# A nanobody interface with a T5 Orf172 domain protein

The starting design was a 125-residue nanobody set against a bacteriophage T5 Orf172 DNA-binding domain-containing protein from Enterobacterales. Nothing was measured at the bench: all structures and outcomes here were computed.

Target: MLEAITPIYEGKAELINKQIAPIVDKFERGYLYVLRLTNGYTKIGISADPTLRLKSLKRGLRSTGVEFDKLWLSVSHINYKENEKEALSFLAEKKKDGEFFKVSFKEALSVVKDLSVKTSFSLEEVEEKEAQRAKFNNWLNDIHGLPRQQKN

Starting nanobody: QVQLQESGGGLVQAGGSLRLSCAASGGTISYYSVGWFRQAPGKEREFVAASVANSGSTYYADSVRGRFTISRDNAKNTVYLEMNSLKPEDTAVYYCAAQYGGIVVDYFGKYAQFWGQGTQVTVSS

Co-folded model of the target and the binder:
């Protein structure tokens, strides 16, 4: 089930220190972001914890004098990795420096705003994910001498 | 499509307590950040409290910190606002709001996807 992508934030990037709690759950969700730098470059990226990711990026840019300018941050969704790949494919011919593209914030937003999000798994998908978690937890319990978990 | 229904409002004397409920249907509330907002006559809607999806981290407006508590009962698909030491200044229509996944707290009111119809709280002196 796919829905139109919507943001939970768009504005000046200095607000990245506001609290954004990631969903850390059994269904593997994350965020897509568009980050504009003061040097005219823009990054489209993903993270399950965008606050932590953006703090790390800011720290890595500190010696360069380049600052964050604008940020667009998506709703949390399941297919965020696929959405990153699709978005980057539309920028494949653009000039880049590492993970940053020489494109405007508006152009990058036009690419991401047409994406779709999946926010739920089917019943079958949920059952498979829970079985995989139980298998991993049983392995972890086995190496620590603990009882196995019941099948969910 | 998530639907939210508030209940538990009413008239209470200053110093009293009320518990508001926000019951969700059409979705699993644990996947949503849920917040309470309030609007008094002639004033802008203001943030009261939020509980963030998954982690359950809580945030409160300064005016209610220490008096109000937000909590969840995922089995009932419901979020609560326990209001203690109520003051006449707390008089407002209280709304719950929901956003799938995480939020930027200061912008929760702008981007929240779903809103309840509101429940009136009146605190008499």
């Amino acid at each position: 089930m796919l829905e139109a992508i919507t943001p939970i934030y768009e504005g000046k990037a200095e607000l990245i220190n506001k609290q954004i709690a990631p969903i850390v759950d059994k269904f593997e969700r994350g965020y897509l972001y568009v980050l504009r730098l003061t040097n005219g470059y823009t990054k489209i990226g993903i993270s399950a914890d965008p606050t932590l990711r953006l703090k790390s990026l800011k720290r890595g840019l500190r010696s360069t004098g380049v600052e964050f300018d604008k940020l667009w941050l998506s709703v949390s969704h399941i297919n965020y990795k696929e959405n990153e790949k699709e978005a980057l494919s539309f920028l494949a011919e653009k000039k880049k420096d590492g993970e940053f593209f020489k494109v405007s914030f508006k152009e990058a937003l036009s690419v991401v705003k047409d994406l779709s999000v999946k926010t739920s798994f089917s019943l079958e998908e949920v059952e498979e994910k829970e079985a995989q978690r139980a298998k991993f937890n049983n392995w972890l319990n086995d190496i620590h001498g603990l009882p196995r978990q019941q099948k969910n | 499509q998530v639907q939210l229904q508030e209940s538990g409002g009413g008239l209470v004397q200053a110093g009293g307590s009320l518990r508001l409920s926000c019951a969700a249907s059409g979705g699993t509330i644990s996947y949503y950040s849920v917040g309470w907002f309030r609007q008094a006559p002639g004033k802008e809607r203001e943030f009261v409290a939020a509980s963030v999806a998954n982690s359950g981290s809580t945030y409160y407006a300064d005016s209610v910190r220490g008096r109000f508590t937000i909590s969840r009962d995922n089995a009932k698909n419901t979020v609560y606002l326990e209001m203690n030491s109520l003051k006449p200044e707390d008089t407002a229509v209280y709304y719950c709001a929901a956003q799938y996944g995480g939020i930027v707290v200061d912008y929760f009111g702008k981007y929240a996807q779903f809103w309840g119809q509101g429940t009136q709280v009146t605190v008499s002196s």

Numbering is sequential along each chain, not by an antibody scheme. The binder's CDR3 made most contacts. Gln99, Val104, Tyr107 and Tyr111 gathered around the target's Pro7 and strand residues Ile8 and Tyr9, while Asp106 formed a salt bridge with target Lys18. Binder Tyr100 reached target Arg29, and the Gly102 backbone hydrogen-bonded to target Tyr31. CDR1 and CDR2 lay along the target loop from Gln19 to Phe27.

## CDR2 and the strand at target Tyr9

Trial 1 made three swaps in the binder: S55L, Y59M and Y107Q. Ser55 had grazed target Ala21, Tyr59 had hydrogen-bonded to target Gln19, and Tyr107 had rested against target Tyr9. Predicted binding improved, and this became the running best. Leu55 and Met59 made only light contacts and the Asp106 salt bridge disappeared, but Gln107 kept target Tyr9 and added a hydrogen bond to the Glu10 backbone. That bond may have helped, since an amide suits exposed backbone, though no swap was isolated.

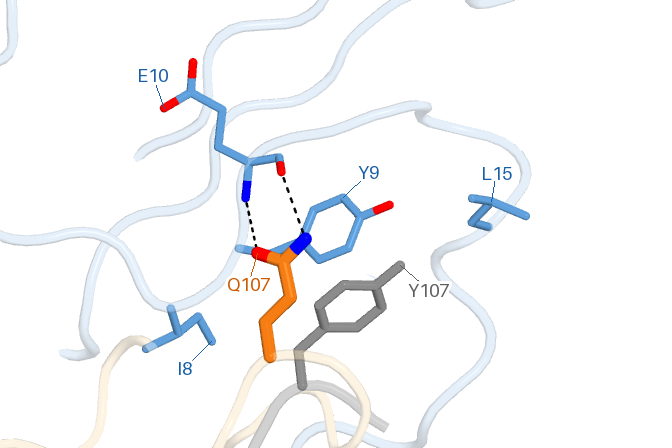
Y107Q beside target Ile8, Tyr9 and Glu10, with the old side chain gray, the new one orange and target residues blue. In every panel, a dashed line is a polar contact in that particular model; a bond that most other predictions lack is treated as absent in the text.

Trial 2 combined N54G with Q107Y. Asn54 had been skimming target Ile23, and Gln107 held target Tyr9 and Glu10. The variant ranked lower. Gly54 brushed target Pro22 and Val24, while Tyr107 retained Tyr9 without the backbone bond, a plausible cost.

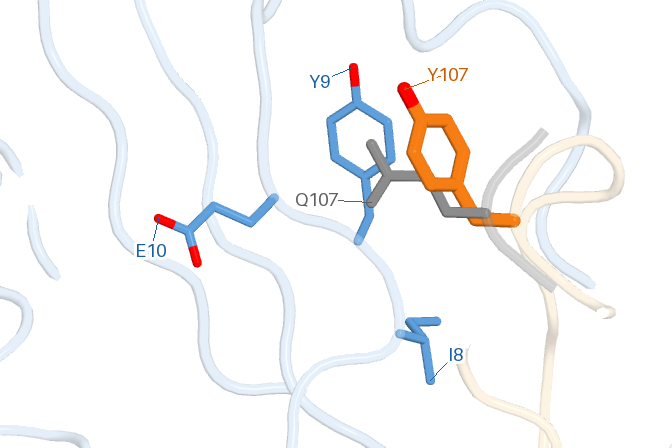
Q107Y with target Ile8, Tyr9 and Glu10.

In trial 3, G101I and Y111M replaced a glycine lightly touching target Ile23, Tyr31 and Ser76 and a tyrosine covering target Pro7, Ile8 and Tyr9. The modelled interface deteriorated sharply. Ile101 pressed against Ser76, and Met111 lost Tyr9. Crowding at 101 or loss of the flat ring at 111 could have been responsible.

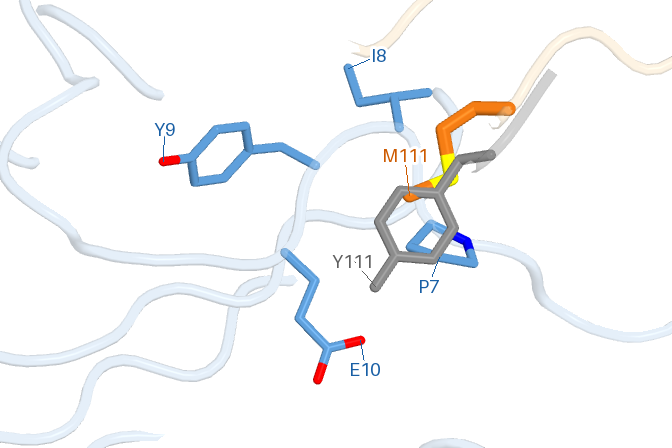
Y111M near target Pro7, Ile8 and Tyr9.

Trial 4 paired L55S and Q107Y, removing a faint contact with target Pro22 and the amide bonded to target Glu10. It underperformed badly in silico. Ser55 found no lasting partner, and Tyr107 met only target Tyr9. Since only Y59M remained from trial 1, that swap alone apparently did not explain the earlier gain.

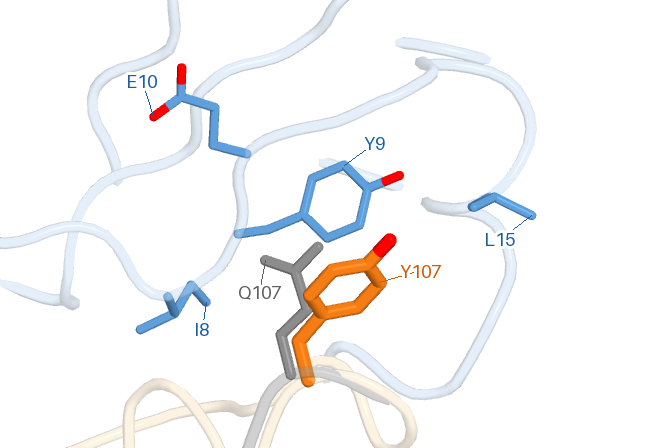
Q107Y alongside target Tyr9, Glu10 and Leu15.

Trial 5 tried Q107Y with Y111F, changing two residues that shared target Tyr9. The pair was predicted to be strongly deleterious. Phe111 preserved the contacts with target Pro7, Ile8 and Tyr9, whereas Tyr107 again lacked the Glu10 bond. The contacts pointed to position 107, although a role for the missing hydroxyl at 111 could not be excluded.

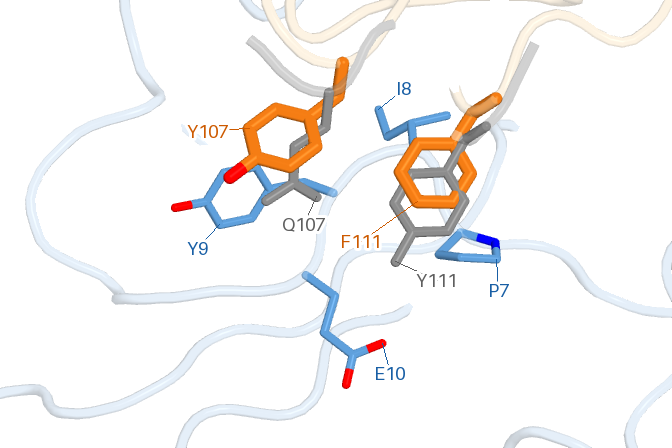
Y111F and Q107Y with target Pro7 through Glu10.

For trial 6, N54W and Q107K replaced the asparagine near target Ile23 and the glutamine at target Tyr9 and Glu10. Predicted binding was greatly reduced. Trp54 leaned on target Val24, Lys107 missed the Glu10 backbone, and the pose shifted, with binder Val104 leaving target Ile16. The bulky indole may have displaced the nanobody, or lysine may have anchored it poorly.

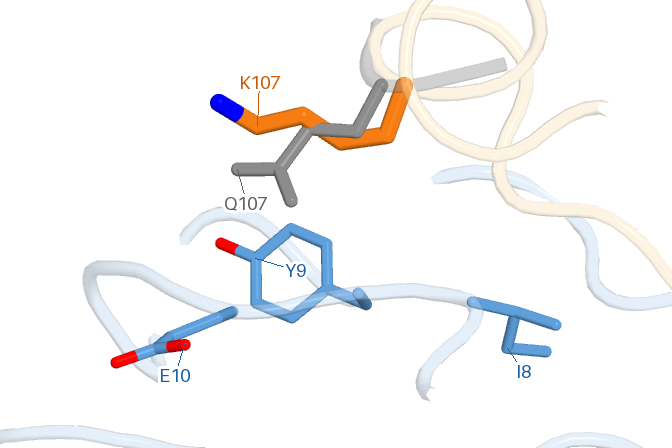
Q107K next to target Ile8, Tyr9 and Glu10.

Trial 7 applied Q107Y and Y111L to the residues spanning target Pro7 to Glu10. This variant ranked far lower. It could not be placed reliably, leaving its contacts unknown. Giving up both the amide and the ring may have left too little grip on the strand.

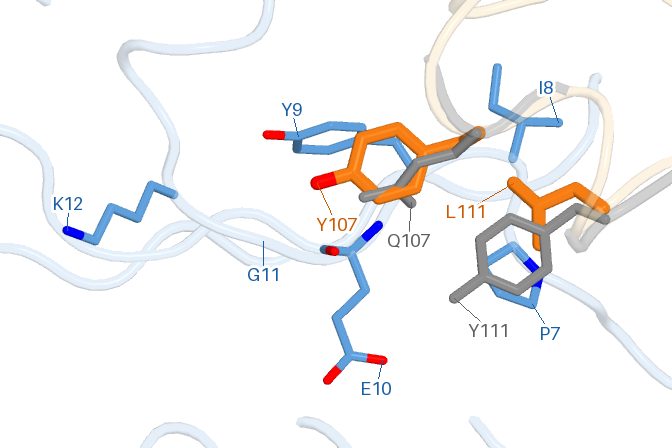
Q107Y and Y111L laid onto the earlier design's pose, near target Pro7 through Lys12.

## The loop from target Gln19 to Arg29 and its surroundings

Trial 8 introduced N54D and D106E. Asn54 had only skimmed target Ile23, and Asp106 no longer had a regular partner. The swaps were predicted to be neutral and were not kept. Asp54 grazed target Val24 and the longer Glu106 reached target Gln19. Neither formed a salt bridge, perhaps explaining the lack of benefit.

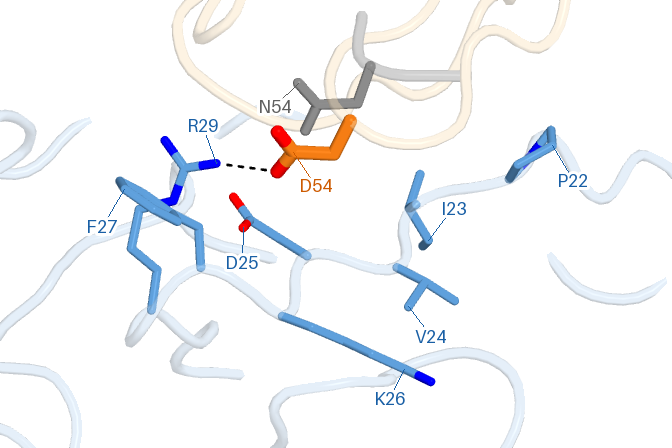
N54D by the target loop containing Ile23, Val24 and Asp25.

Trial 9 brought together Y31L and G101P. Binder Tyr31 had lightly touched target Asp25, Phe27 and Arg29, and Gly101 had sat near target Tyr31 and Ser76. Predicted binding was much reduced, and no dependable pose emerged. Proline may have forced an unsuitable bend in CDR3, though the lost aromatic ring could also have mattered.

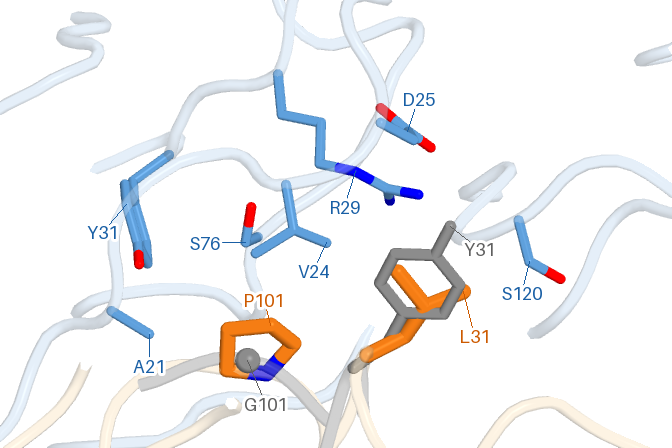
G101P and binder Y31L with target Asp25, Arg29, Tyr31 and Ser76.

In trial 10, V104I and Y111G altered the valine against target Tyr9 and Ile16 and the tyrosine over target Pro7 to Tyr9. The design ranked far lower, with its placement unresolved. Isoleucine adds just one carbon, so removing the whole side chain at 111 seemed the likelier cause.

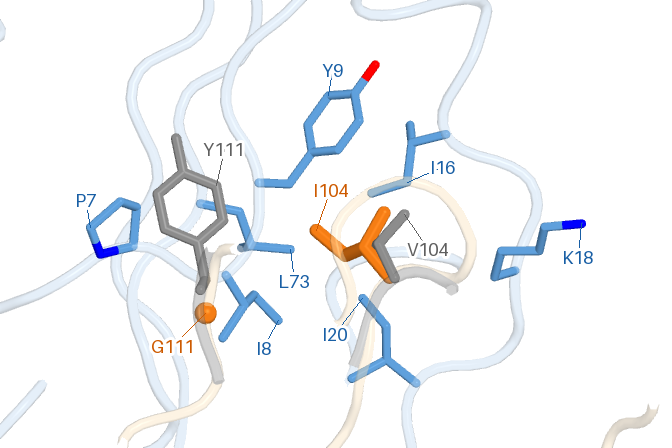
V104I and Y111G laid onto the earlier design's pose, with target Pro7, Ile8, Tyr9 and Ile16.

Trial 11 combined N54G and Y100T. Asn54 was marginal at target Ile23, whereas Tyr100 touched target Arg29, Val75, Ser76 and Thr119, hydrogen-bonding to Arg29 and the Thr119 backbone. The variant outperformed the running best in silico and replaced it. Thr100 kept the Arg29 bond and the Val75 and Thr119 contacts, and Gly54 brushed target Phe27. Binder Tyr31 settled against target Phe27 and Ser120, its backbone bonding to Arg29. Smaller side chains may have let CDR1 approach, though neither swap was tested alone.

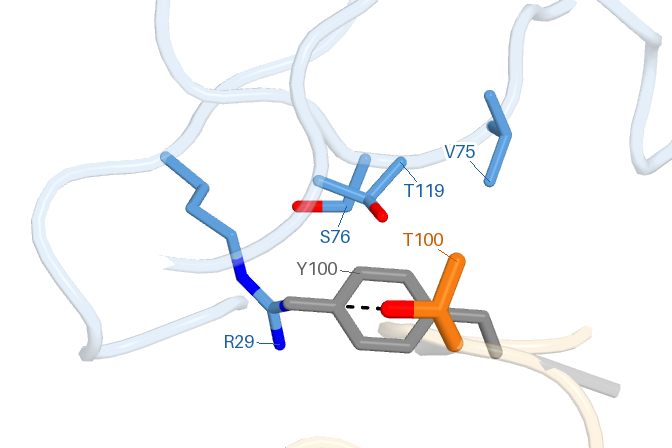
Y100T among target Arg29, Val75, Ser76 and Thr119.

Trial 12 tested G101H with Y111M. Gly101 had lain close to target Asp25, Arg29, Tyr31 and Ser76, and Tyr111 had covered the Tyr9 strand. The swaps were predicted to be highly deleterious, and the pose became uncertain. Like isoleucine and proline, histidine may not fit at 101, but Y111M clouded that reading.

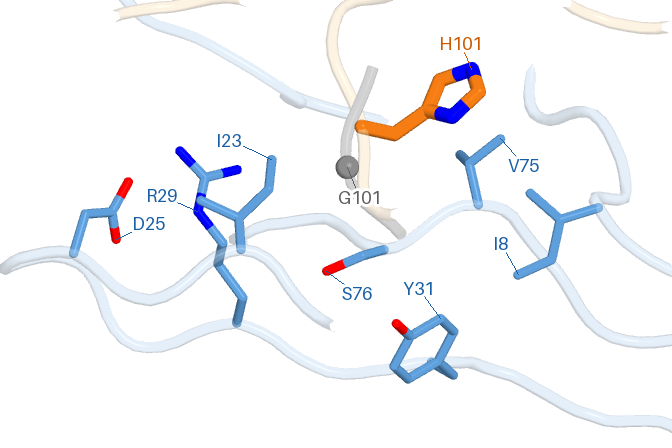
G101H with target Asp25, Arg29, Tyr31 and Ser76.

## The rim and the middle of CDR3

Trial 13 made Y32F and G56D, at binder positions with no persistent target contact. Predicted binding was essentially unchanged, and the running best stayed. Neither new side chain engaged the target, consistent with tolerant positions outside the interface.

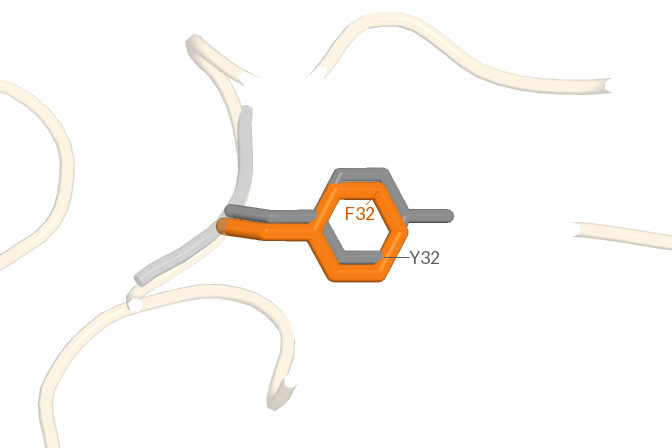
Y32F, with no target residue close enough to draw.

Trial 14 combined L55V, T100F and I103L. Leu55 had by now settled against target Val24 and Lys26, Thr100 bonded to target Arg29, and Ile103 grazed target Ile8 and Ile23. The modelled interface deteriorated markedly. Val55 only brushed Val24, and Leu103 remained loosely engaged. Phe100 reached target Phe121 but could not hydrogen-bond to Arg29, and binder Tyr31 lost target Ser120. Shorter reach at 55 and renewed bulk at 100 were both plausible costs.

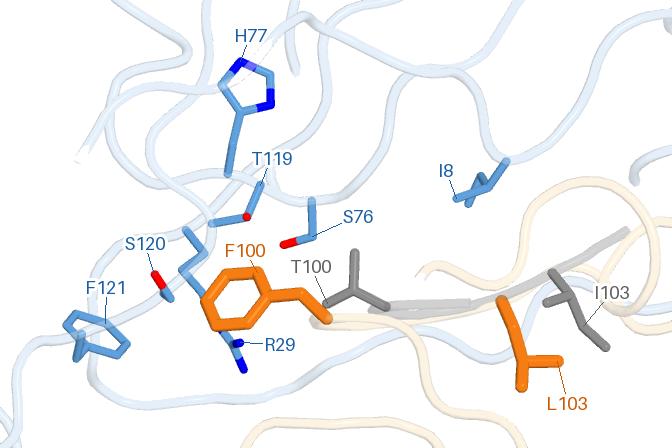
T100F and I103L with target Ile8, Arg29, Thr119 and Phe121.

In trial 15, V104F and Q107E changed two residues touching target Tyr9, the glutamine also bonding to target Glu10. The variant fell far down the computed ranking. Phe104 spread to target Ile8, Gln19 and Leu73, while Glu107 lost the backbone bond. A carboxylate cannot donate a hydrogen bond as an amide can and might be repelled by Glu10, though the larger ring could also have crowded the site.

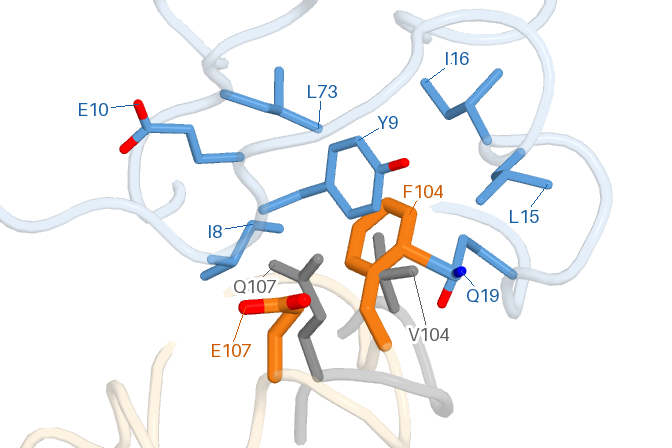
V104F and Q107E near target Ile8, Tyr9, Glu10 and Leu73.

Trial 16 paired S30T and G102P. Ser30 had skimmed target Phe27, and the Gly102 backbone had hydrogen-bonded to target Tyr31. Predicted binding dropped steeply. Thr30 made no lasting contact and Pro102 only glancing ones. The bond to target Tyr31 vanished, as did those from binder Tyr31 and Thr100 to target Arg29. Proline has a constrained backbone with no NH, so it probably disturbed this network.

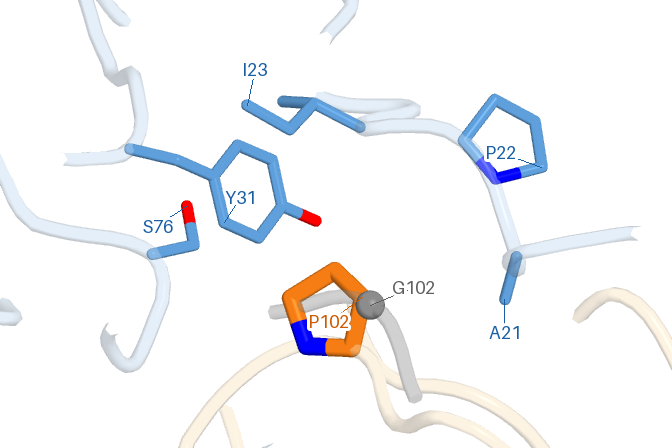
G102P amid target Ala21, Pro22, Ile23, Tyr31 and Ser76.

Trial 17 used L55S and Q99S, shortening side chains that had met target Val24 and Lys26, and target Ile8, respectively. It underperformed in silico. Neither serine held a contact, and binder Tyr31 traded target Ser120 for Val126. Both positions may need more reach than serine offers.

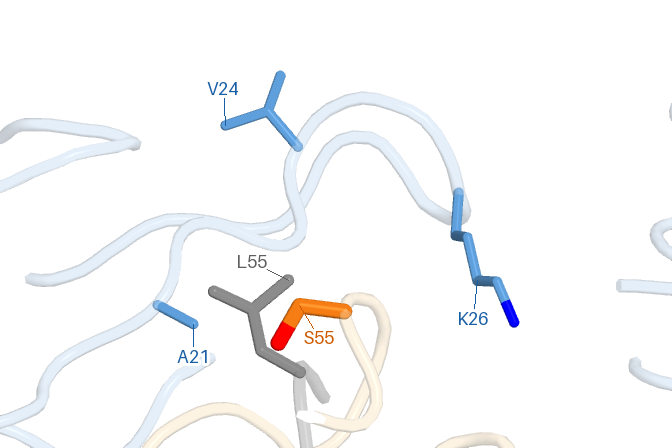
L55S opposite target Ala21, Val24 and Lys26.

Trial 18 applied G56D and G109Q to binder glycines without regular target partners. The pair was predicted to be beneficial and became the running best. Neither new residue engaged the target. Elsewhere, binder Tyr31 left target Ser120 for Phe121 and Val126, Leu55 added target Pro22, and Thr100 lost its Arg29 bond. Replacing glycines may have steadied the loops, but direct contacts did not explain the gain. G56D had appeared in a neutral pair, hinting at G109Q without isolating it.

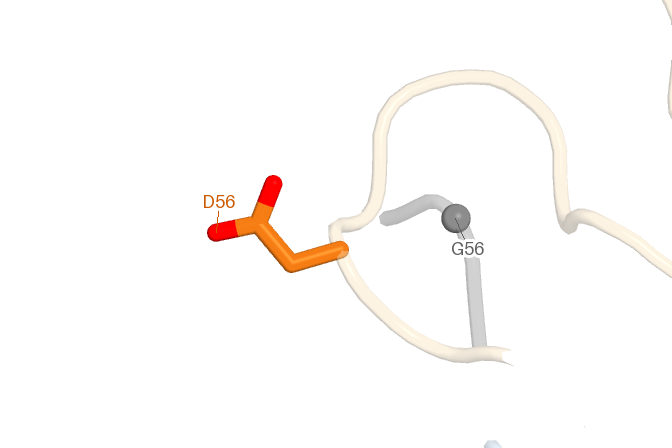
G56D, with no target residue near enough to show.

## What the target wants

The best design overall came from trial 18 and carried N54G, S55L, G56D, Y59M, Y100T, Y107Q and G109Q. It ranked far higher than the start, and its interface was predicted with confidence.

Final nanobody: QVQLQESGGGLVQAGGSLRLSCAASGGTISYYSVGWFRQAPGKEREFVAASVAGLDSTMYADSVRGRFTISRDNAKNTVYLEMNSLKPEDTAVYYCAAQTGGIVVDQFQKYAQFWGQGTQVTVSS

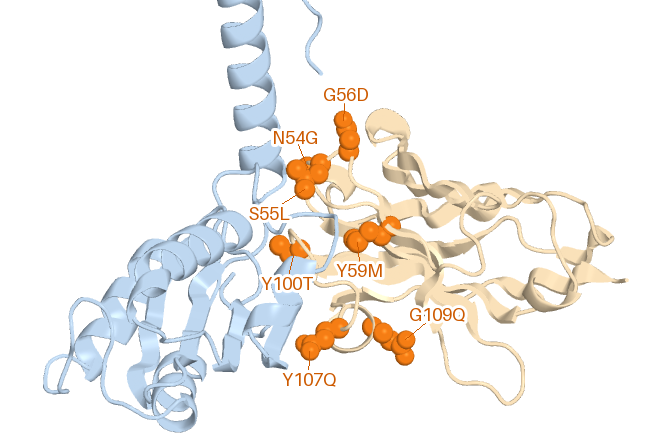
The final complex, with the target pale blue, the binder pale orange and side chains that differ from the start as orange spheres.

Because swaps came in groups, single-position preferences remain inferences. Along the target's Pro7 to Glu10 stretch, the predictions favored binder Tyr111 as an aromatic cover, Gln107 as an amide partner for the Glu10 backbone, Gln99 against Ile8 and a compact Val104 beside Tyr9.

In mid-CDR3 they favored glycines at 101 and 102 and a small threonine at 100, against target Val75 and Thr119. Backbone hydrogen bonds ran from binder Gly102 to target Tyr31, and from binder Ile103 and Val105 to target Gln19. Around the target loop, the modelled interface favored binder Leu55 reaching Pro22, Val24 and Lys26, and binder Tyr31 lying against Phe27, Arg29, Phe121 and Val126.

The predictions disfavored variants that replaced Gln107 or Tyr111, shortened Leu55, or put bulk or proline in place of Gly101 or Gly102. Large aromatics at 54, 100 or 104 added contacts without a computed benefit.